Two helices against an enzyme: what the changes in a small binder teach

The target is GTP cyclohydrolase from Helicobacter, or possibly one domain of it. Everything said here about structure or binding comes from a model's prediction; none of it has been measured in a laboratory.

Target sequence: MNKLFLIKITYIKPIEIVEKIRPMHRDYLKEGYKNKLLLLSGPHKEYNNKLGGIIIGKFKDMAQADNFAKNDPFYLNQTATYEIIEFEAVLFDNTLEKLFCNE

The starting design is a minibinder of 65 residues, numbered along its chain: SEELRRRLDRMEEQQAELLRRLLASGMGDPELKREFRSMSREFARLADEYMAEEEEEEEEEEEER

Modelled complex:
């Protein structure tokens, strides 16, 4: 049974460096979508004076989610830190049911 | 310097090519994974050097104003 995870990325390098790595990060995420792991992702607006991004995905467990995050070009290029939180979709819009309940 | 910038650009291109090959293998080629990780570490080191150089240039420009 796959579980839902929020992966919060926080940049730790200047934006110029982040922008150099971003195309590879996007290619990595596109593969995650192709493999049916990812549901939604994107950069977030500034929060607590930090920039970064959010990924929502379906993984077997925390170990799989952690492995996915640690193979991201942002992680491997020491460009960002990651916070990974498992959560449960208790309430959701009907148009999202197929995404969350396809176990 | 222009040399550091060019080196970063070359490494960025090389990393991107390695990633494309690694993704085509389903992340299963251990040699490609090791190569990508090695190049990523070197890129990170070089990027820190480049950004420190950029900060020095910005400080010099501000002092000259």
């Amino acid at each position: 049974m796959n579980k839902l995870f929020l992966i919060k990325i926080t940049y730790i390098k200047p934006i110029e460096i982040v922008e150099k790595i971003r195309p590879m990060h996007r290619d990595y995420l596109k593969e995650g979508y192709k493999n049916k792991l990812l549901l939604l992702s994107g950069p977030h607006k500034e929060y607590n004076n930090k920039l970064g991004g959010i990924i929502i995905g379906k993984f077997k467990d925390m170990a799989q989610a952690d492995n996915f995050a640690k193979n991201d070009p942002f992680y491997l290029n020491q460009t960002a830190t990651y916070e990974i939180i498992e959560f449960e979709a208790v309430l959701f819009d009907n148009t999202l049911e197929k995404l969350f309940c396809n176990e | 310097s222009e040399e550091l910038r060019r080196r970063l650009d070359r490494m960025e291109e090389q990393q991107a090519e390695l990633l494309r090959r690694l993704l085509a293998s389903g992340m299963g080629d251990p040699e490609l994974k090791r190569e990508f990780r090695s190049m990523s570490r070197e890129f990170a080191r070089l990027a820190d050097e480049y950004m420190a150089e950029e900060e020095e240039e910005e400080e010099e420009e501000e002092e000259e104003r």

How does this design sit? It is modelled as two helices joined by a loop, lying against two helices and some nearby loop residues of the target. On the binder's first helix, D9 forms a salt bridge with target K20, and E12 rests against that same lysine. Q15 lies on target M24 and hydrogen-bonds to target N77. A16 and L19 also cover M24, with L19 reaching target P73, and L23 sits among target D27, Y28 and E31. In the binder's loop, M27 meets target Y28 and N71.

On the binder's second helix, F36 lies over target M24, P73 and L76, while R37 hydrogen-bonds to target N71. S40 touches target L76 and N77, F43 covers target K20 and I21, and A44 meets target Q78. Further along, A47 and M51 lie on target I17, D48 pairs with target K13, and Y50 hydrogen-bonds to target E16. This is the first running best.

Problem: Take two mutations on the first helix, E to R at position 12 and Q to E at position 15. E12 lies against the target's K20; Q15 covers target M24 and hydrogen-bonds to target N77. Do E12R and Q15E together make this binder a better binder?

Solution: No, a much worse one, by prediction. The model no longer settles on a trustworthy placement, so there are no new contacts to read. A likely contributor is charge: R12 would bring a positive side chain towards the positive K20. The pair alone cannot say which mutation does the damage. The starting design remains the running best.

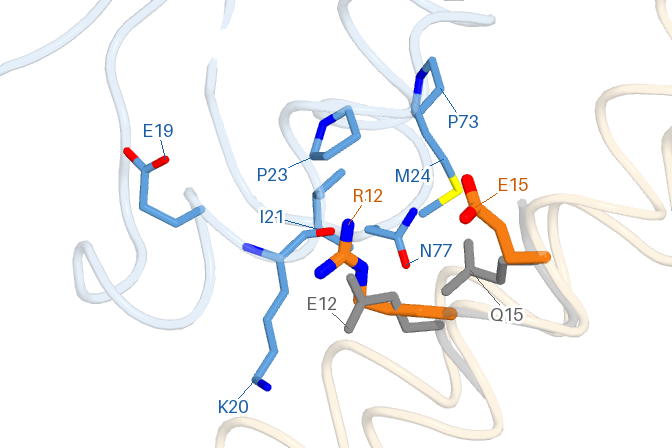
E12R and Q15E laid onto the earlier pose, with old side chains gray, new ones orange, and target residues including K20, M24 and N77 blue. Throughout, dashed lines are the polar contacts of just the one model drawn; the text goes by what most predictions agree on, which may be fewer bonds.

Problem: Now Q to E at position 15 is paired with K to L at position 33. Q15 has its place on target M24 and its hydrogen bond to target N77. K33, at the start of the second helix, only grazes target N71. Is the Q15E, K33L version a better binder than the running best?

Solution: No, the two are predicted to be on par. E15 still covers M24 and still hydrogen-bonds to N77, and L33 only grazes N71, as the lysine did. The likely reason is that glutamate is close to glutamine in size and can keep the same polar partner. The running best is unchanged.

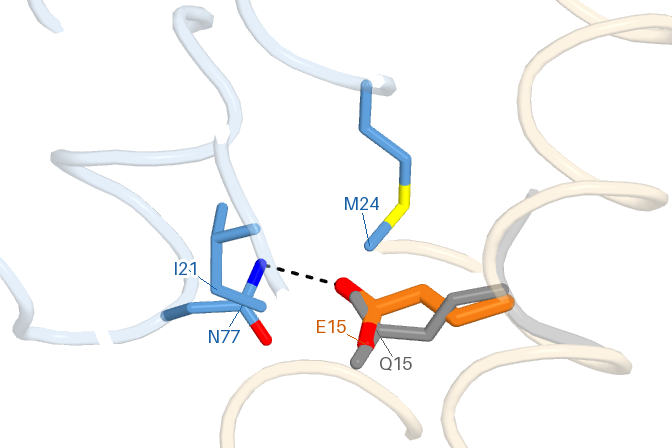
Q15E beside target residues I21, M24 and N77.

Problem: Two more first-helix mutations arrive together, E to Y at position 12 and L to D at position 19. E12 rests on target K20, while L19 fills a greasy spot against target M24 and P73. Do they make the binder stickier to the target?

Solution: No, far less sticky, the model predicts. Y12 does find partners: its side chain hydrogen-bonds to the backbone of K20 and also lies on M24. D19, however, loses P73 and comes near target D27, another negative charge. Nearby, A16 loses M24 and L23 loses Y28 and E31. The acid at 19 is a plausible culprit, since it swaps a greasy side chain for a charge facing a like charge, but the two mutations are not separated here. The running best stays.

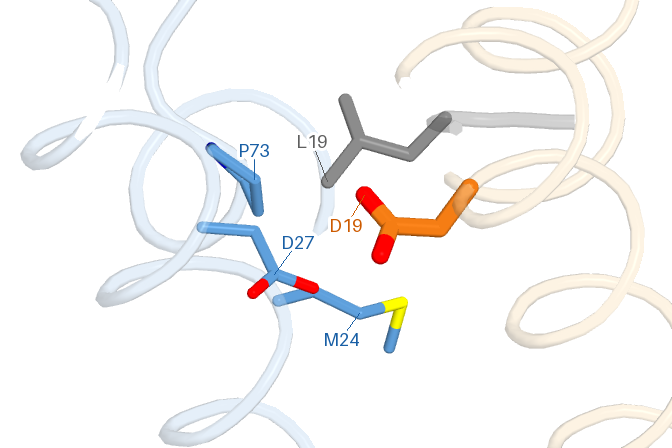
L19D beside target residues M24, D27 and P73.

Problem: Consider a single small mutation on the second helix, S to A at position 40. The serine touches target L76 and N77. What happens to binding in the S40A variant?

Solution: It likely goes up; the model ranks it plainly better. A40 touches the same two residues, L76 and N77, so the contacts themselves don't explain the gain. One modest inference is that losing a polar hydroxyl suits a spot beside a greasy leucine. S40A becomes the running best, and the next rounds build on it.

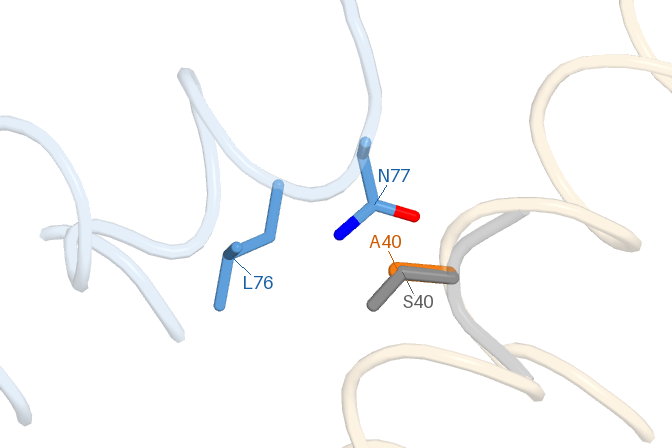
S40A beside target residues L76 and N77.

Problem: The end of the second helix is a long run of glutamates. One of them, E59, changes from E to A. In the running best it has no steady contact with the target. Does E59A make this binder a better binder?

Solution: No, it's predicted to be no different. A59 has no steady contact with the target either. With no partner before or after, there is probably little for the change to alter at the interface. The running best keeps its place.

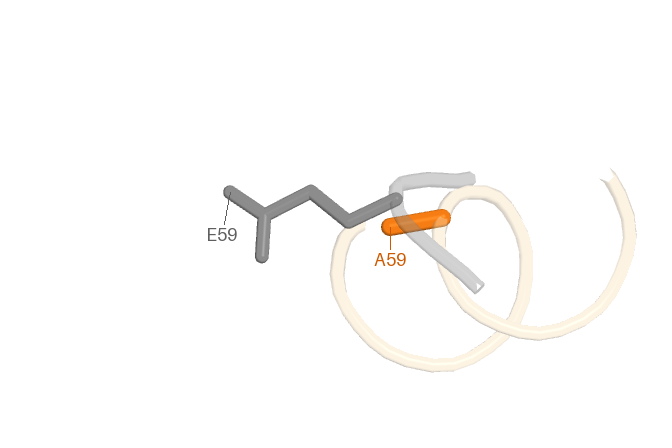
E59A on the binder's second helix, with no target residue close enough to be drawn.

Problem: One mutation now falls on each helix: A to S at position 16 and A to Y at position 40. A16 lies on target M24; A40 touches target L76 and N77. Is this double mutant a better binder than the running best?

Solution: No, it's a much poorer binder by prediction. Again the model finds no placement it can trust, so the new contacts stay unknown. Tyrosine is far larger than alanine, and crowding at position 40 is a reasonable suspicion. With two mutations made at once, it remains a suspicion. The running best holds.

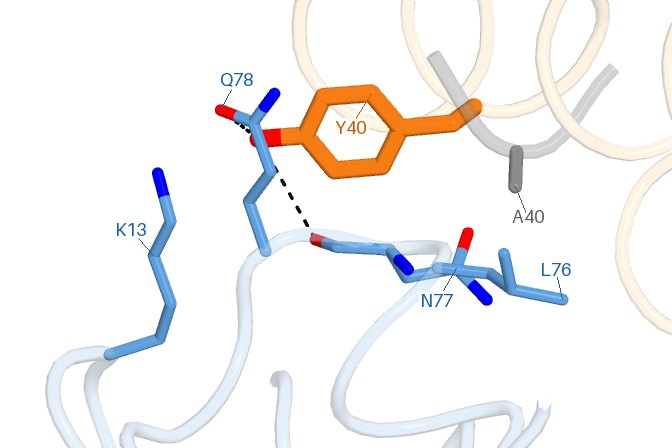
A40Y beside target residues K13, L76, N77 and Q78.

Problem: Position 15 returns, this time with Q to L alone. The glutamine covers target M24 and hydrogen-bonds to target N77. Does a leucine there make the binder stickier to the target?

Solution: No, less sticky, the prediction says. L15 still lies against M24, but its hydrogen bond to N77 is gone, and F43 touching N77 doesn't make up for it. Leucine has no polar group to offer, which is probably why it falls short where glutamine does well. The running best is kept.

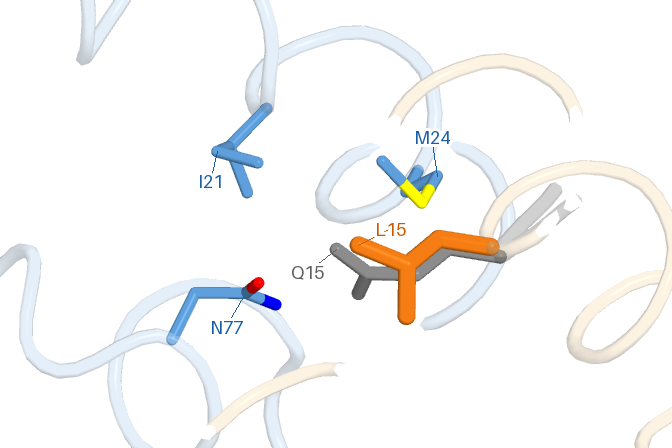
Q15L beside target residues I21, M24 and N77.

Problem: On the second helix, A to H at position 44 puts a ring where there was a single methyl group. A44 rests against target Q78. What happens to binding in the A44H variant?

Solution: It likely goes down, and by a lot. Yet H44 keeps Q78, reaches target K13 and hydrogen-bonds to it. The listed contacts look richer, so they don't explain the fall. The histidine's greater bulk may cost something that contacts don't show. The lesson is that an added hydrogen bond is no guarantee of a better prediction. The running best stands.

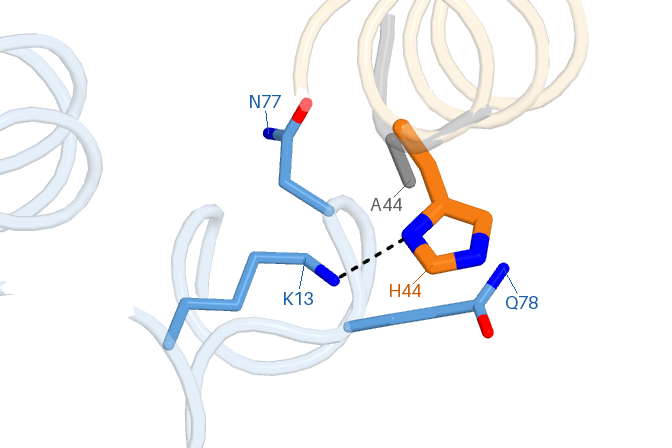
A44H beside target residues K13, N77 and Q78.

Problem: Two positions now become arginine: L to R at 19 and K to R at 33. L19 covers target M24 and P73, while K33 only grazes target N71. Do L19R and K33R make this binder a better binder?

Solution: No, a far worse one, as predicted. R19 touches target Y28 but gives up both M24 and P73, and R33 has no steady contact. L23 also lets go of D27 and Y28, and M27 lets go of Y28, although F43 gains N77. The likely trouble is a long charged side chain replacing a greasy one at 19, though the pair doesn't prove it. The running best remains.

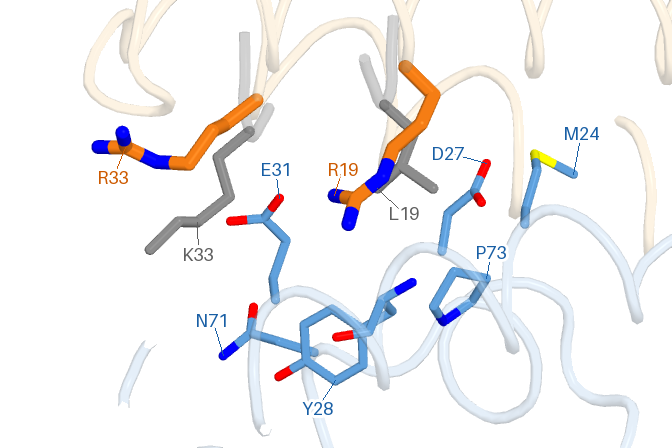
L19R and K33R beside target residues including M24, Y28, N71 and P73.

Problem: Q to E at position 15 comes back, now alone and on the running best with A40. The glutamine has its usual place on target M24 and its hydrogen bond to target N77. Is the Q15E version the better binder?

Solution: No, they're on par in the prediction. E15 keeps both M24 and the hydrogen bond to N77, and Y50 now also lies against target E16. Since glutamate is tolerated here and leucine is not, the polar link to N77 is probably what matters at 15. This also shifts suspicion for the failed E12R, Q15E pair towards R12, though the background differs. The running best doesn't change.

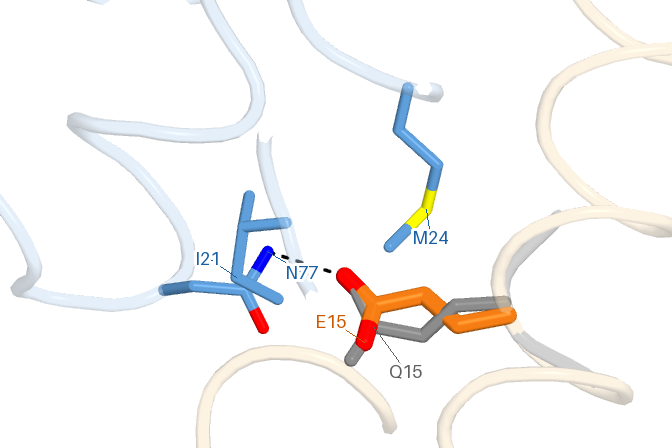
Q15E alone beside target residues I21, M24 and N77.

Problem: Near the end of the first helix, L to N at position 23 trades a greasy side chain for a polar one. L23 sits among target D27, Y28 and E31. Does the asparagine make the binder stickier to the target?

Solution: No, much less sticky, according to the model. N23 holds on to E31 but loses D27 and Y28. Its neighbours slip as well: L19 loses P73, and M27 loses N71. Asparagine is shorter and more polar, so it probably covers the ring of Y28 poorly. The running best is retained.

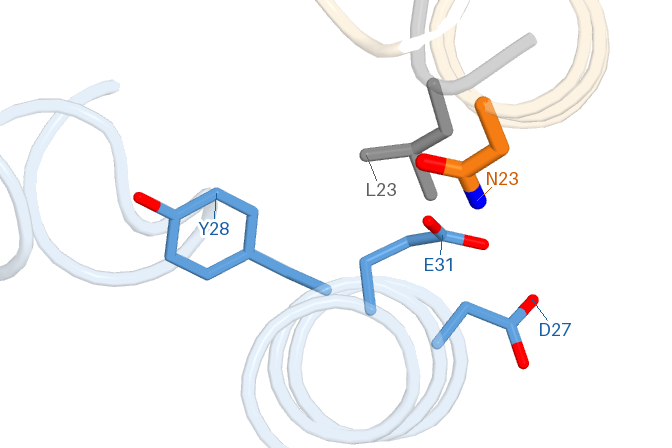
L23N beside target residues D27, Y28 and E31.

Problem: Two mutations come together, L to H at position 19 and M to I at position 51. L19 lies on target M24 and P73; M51, on the second helix, lies on target P14 and I17. What happens to binding in this variant?

Solution: It likely goes up; the model ranks it plainly better. H19 keeps M24 and P73 and adds target Y28. I51 keeps P14 but loses I17, Y50 now lies against E16, and M27 loses Y28. An aromatic ring at 19 may suit a neighbour such as Y28, but the gain can't be divided between the two mutations. The running best now carries H19, A40 and I51, and in it E12 also forms a salt bridge with K20.

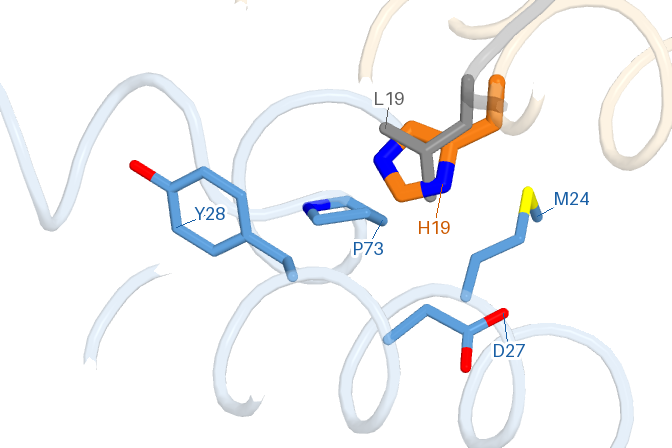
L19H beside target residues M24, D27, Y28 and P73.

Problem: A to V at position 47 adds a little greasy bulk to the second helix. A47 rests on target I17. Does A47V make this binder a better binder?

Solution: No, it's no different by prediction. V47 still lies on I17, while F43 loses K20 and Y50 loses its contact along E16. Valine is only slightly larger and just as nonpolar, so it probably does the same job. The running best stays as it was.

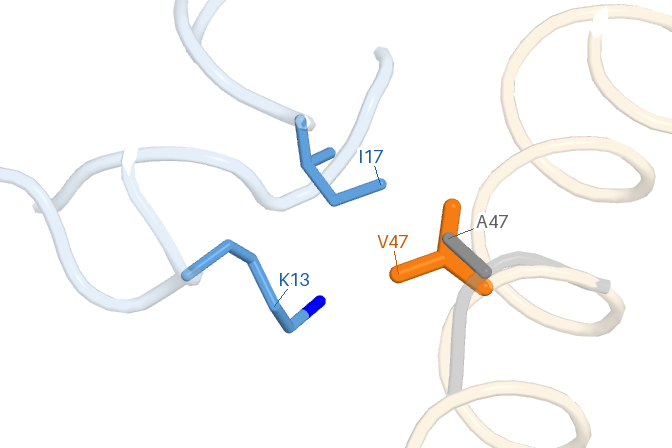
A47V beside target residues K13 and I17.

Problem: The same A to V at position 47 is joined by E to L at position 63, near the binder's tail. A47 touches target I17; E63 has no steady contact. Is this version better than the running best?

Solution: No, they are predicted to be on par. V47 keeps I17, L63 touches nothing steadily, and F43 again loses K20. A side chain without a target partner probably has little say at the interface, whether charged or greasy. The running best carries on.

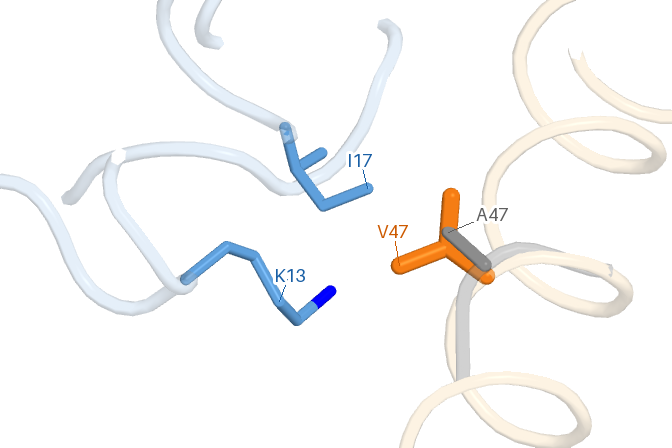
A47V, from the pair with E63L, beside target residues K13 and I17.

Problem: A to S at position 16 now stands alone. The alanine lies on target M24, in the middle of the first helix. Does the serine make the binder stickier to the target?

Solution: No, about equally sticky, the model suggests. S16 still lies on M24, though E12 loses its salt bridge with K20. Serine is nearly as small as alanine, so it likely fits the same space. That makes Y40 the stronger suspect in the failed A16S, A40Y pair, although the background has changed since. The running best is untouched.

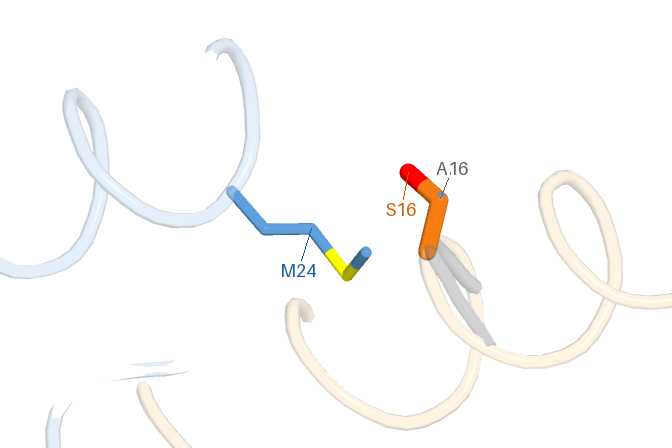
A16S beside target residue M24.

Problem: D to N at position 48 removes a negative charge from the second helix. D48 forms a salt bridge with target K13. What happens to binding in the D48N variant?

Solution: It likely stays put. N48 only grazes K13, and the salt bridge is gone because asparagine carries no charge. That the prediction hardly moves suggests this salt bridge contributes little to the ranking. The running best remains in place.

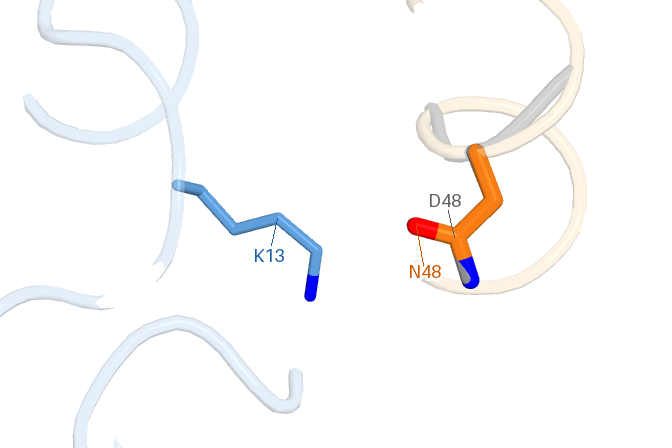
D48N beside target residue K13.

Problem: S to R at position 25 puts a long positive side chain at the end of the first helix. S25 has no steady contact with the target. Does S25R make this binder a better binder?

Solution: No, it's predicted to be no different. R25, for all its length, finds no steady partner either, which probably explains the flat result. The running best is the same as before.

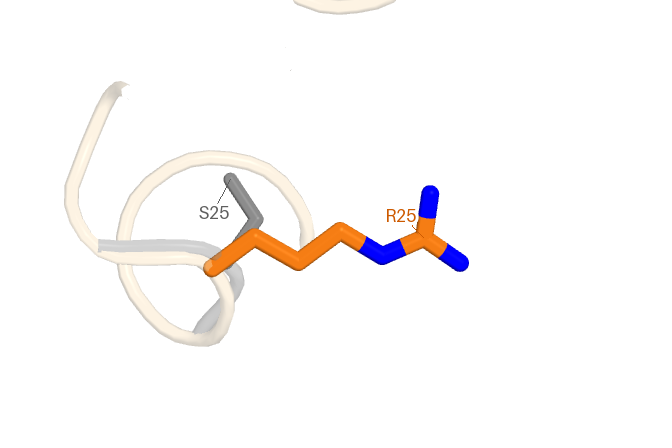
S25R at the end of the binder's first helix, with no target residue close enough to be drawn.

Problem: Near the start of the first helix, R to E at position 5 reverses a charge. R5 only grazes target E16. Is the R5E version a better binder than the running best?

Solution: No, the two are on par in the prediction. E5 now sits near E16 with a like charge, and E12 loses its salt bridge with K20, while F43 gains N77. Like charges repel, so a loss might be expected; none shows, perhaps because this position is only lightly engaged. The running best stays.

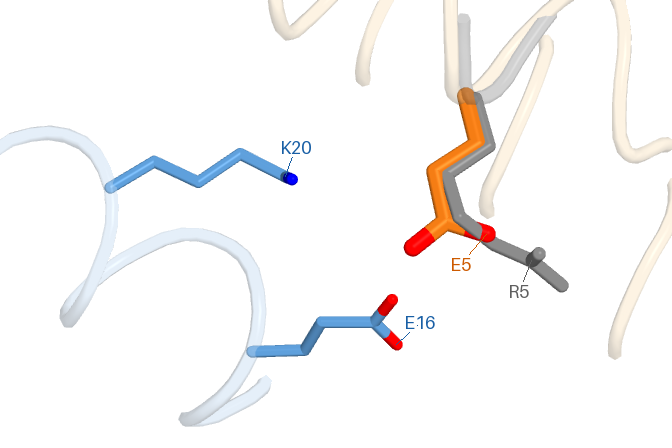
R5E beside target residues E16 and K20.

Problem: A to V at position 47 appears with a new companion, E to A at position 53. A47 lies on target I17; E53 has no steady contact. Do they make the binder stickier to the target?

Solution: No, about equally sticky, by prediction. V47 keeps I17 and A53 touches nothing steadily, while A16 loses M24 and F43 loses K20. As before, valine probably stands in for alanine because both are small and nonpolar. The running best is unchanged.

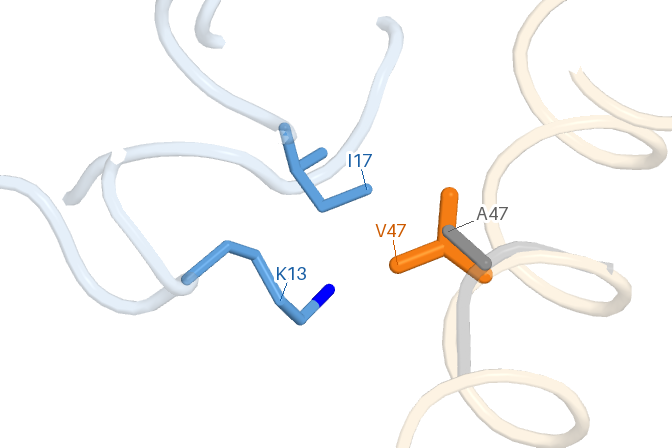
A47V, from the pair with E53A, beside target residues K13 and I17.

The overall best is therefore the design carrying L19H, S40A and M51I, predicted to be better than the start: SEELRRRLDRMEEQQAELHRRLLASGMGDPELKREFRSMAREFARLADEYIAEEEEEEEEEEEER

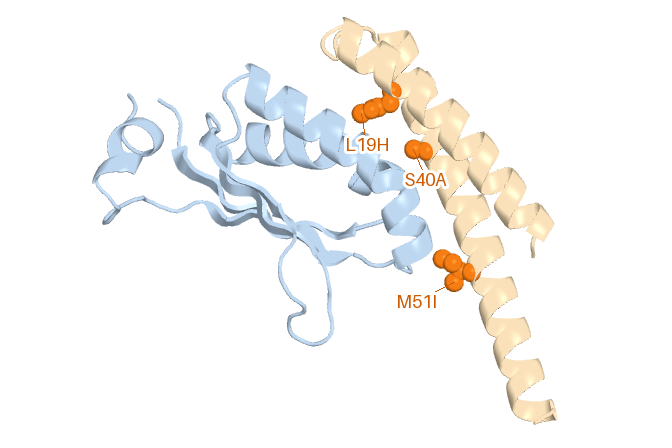
The whole final complex, with the target pale blue, the binder pale orange, and the changed side chains at 19, 40 and 51 as orange spheres.

What does this target want from a binder? The predictions favor a first helix that covers target M24, P73 and Y28. Position 23 wants a greasy side chain such as leucine; asparagine costs a great deal. Position 19 accepts leucine or histidine, both of which keep M24 and P73. The variants with aspartate or arginine there lose P73 and fare far worse, though each came with a second mutation.

Position 15 wants a side chain that can hydrogen-bond to target N77: glutamine and glutamate serve equally, while leucine falls short. At position 12, glutamate suits target K20, and arginine is best avoided, with the doubt that it was never tried alone. Position 16 takes alanine or serine.

On the second helix, small is the rule where it has been tried. Position 40 prefers alanine to serine, and tyrosine is suspect. Position 44 should stay alanine rather than histidine. Position 47 takes alanine or valine. Isoleucine at 51 is acceptable alongside H19, but its own share of the gain is unknown. The charge at 48 seems dispensable.

F36, R37, F43 and Y50 carry much of the modelled contact on this helix, as D9 does on the first, but none was varied, so their importance is inferred from the pose alone. Positions without a steady target contact, such as 25 and 59, offer little to gain in these predictions. The changes to avoid are charge in the greasy patch, bulk where the helices sit close, and the loss of the polar link to N77.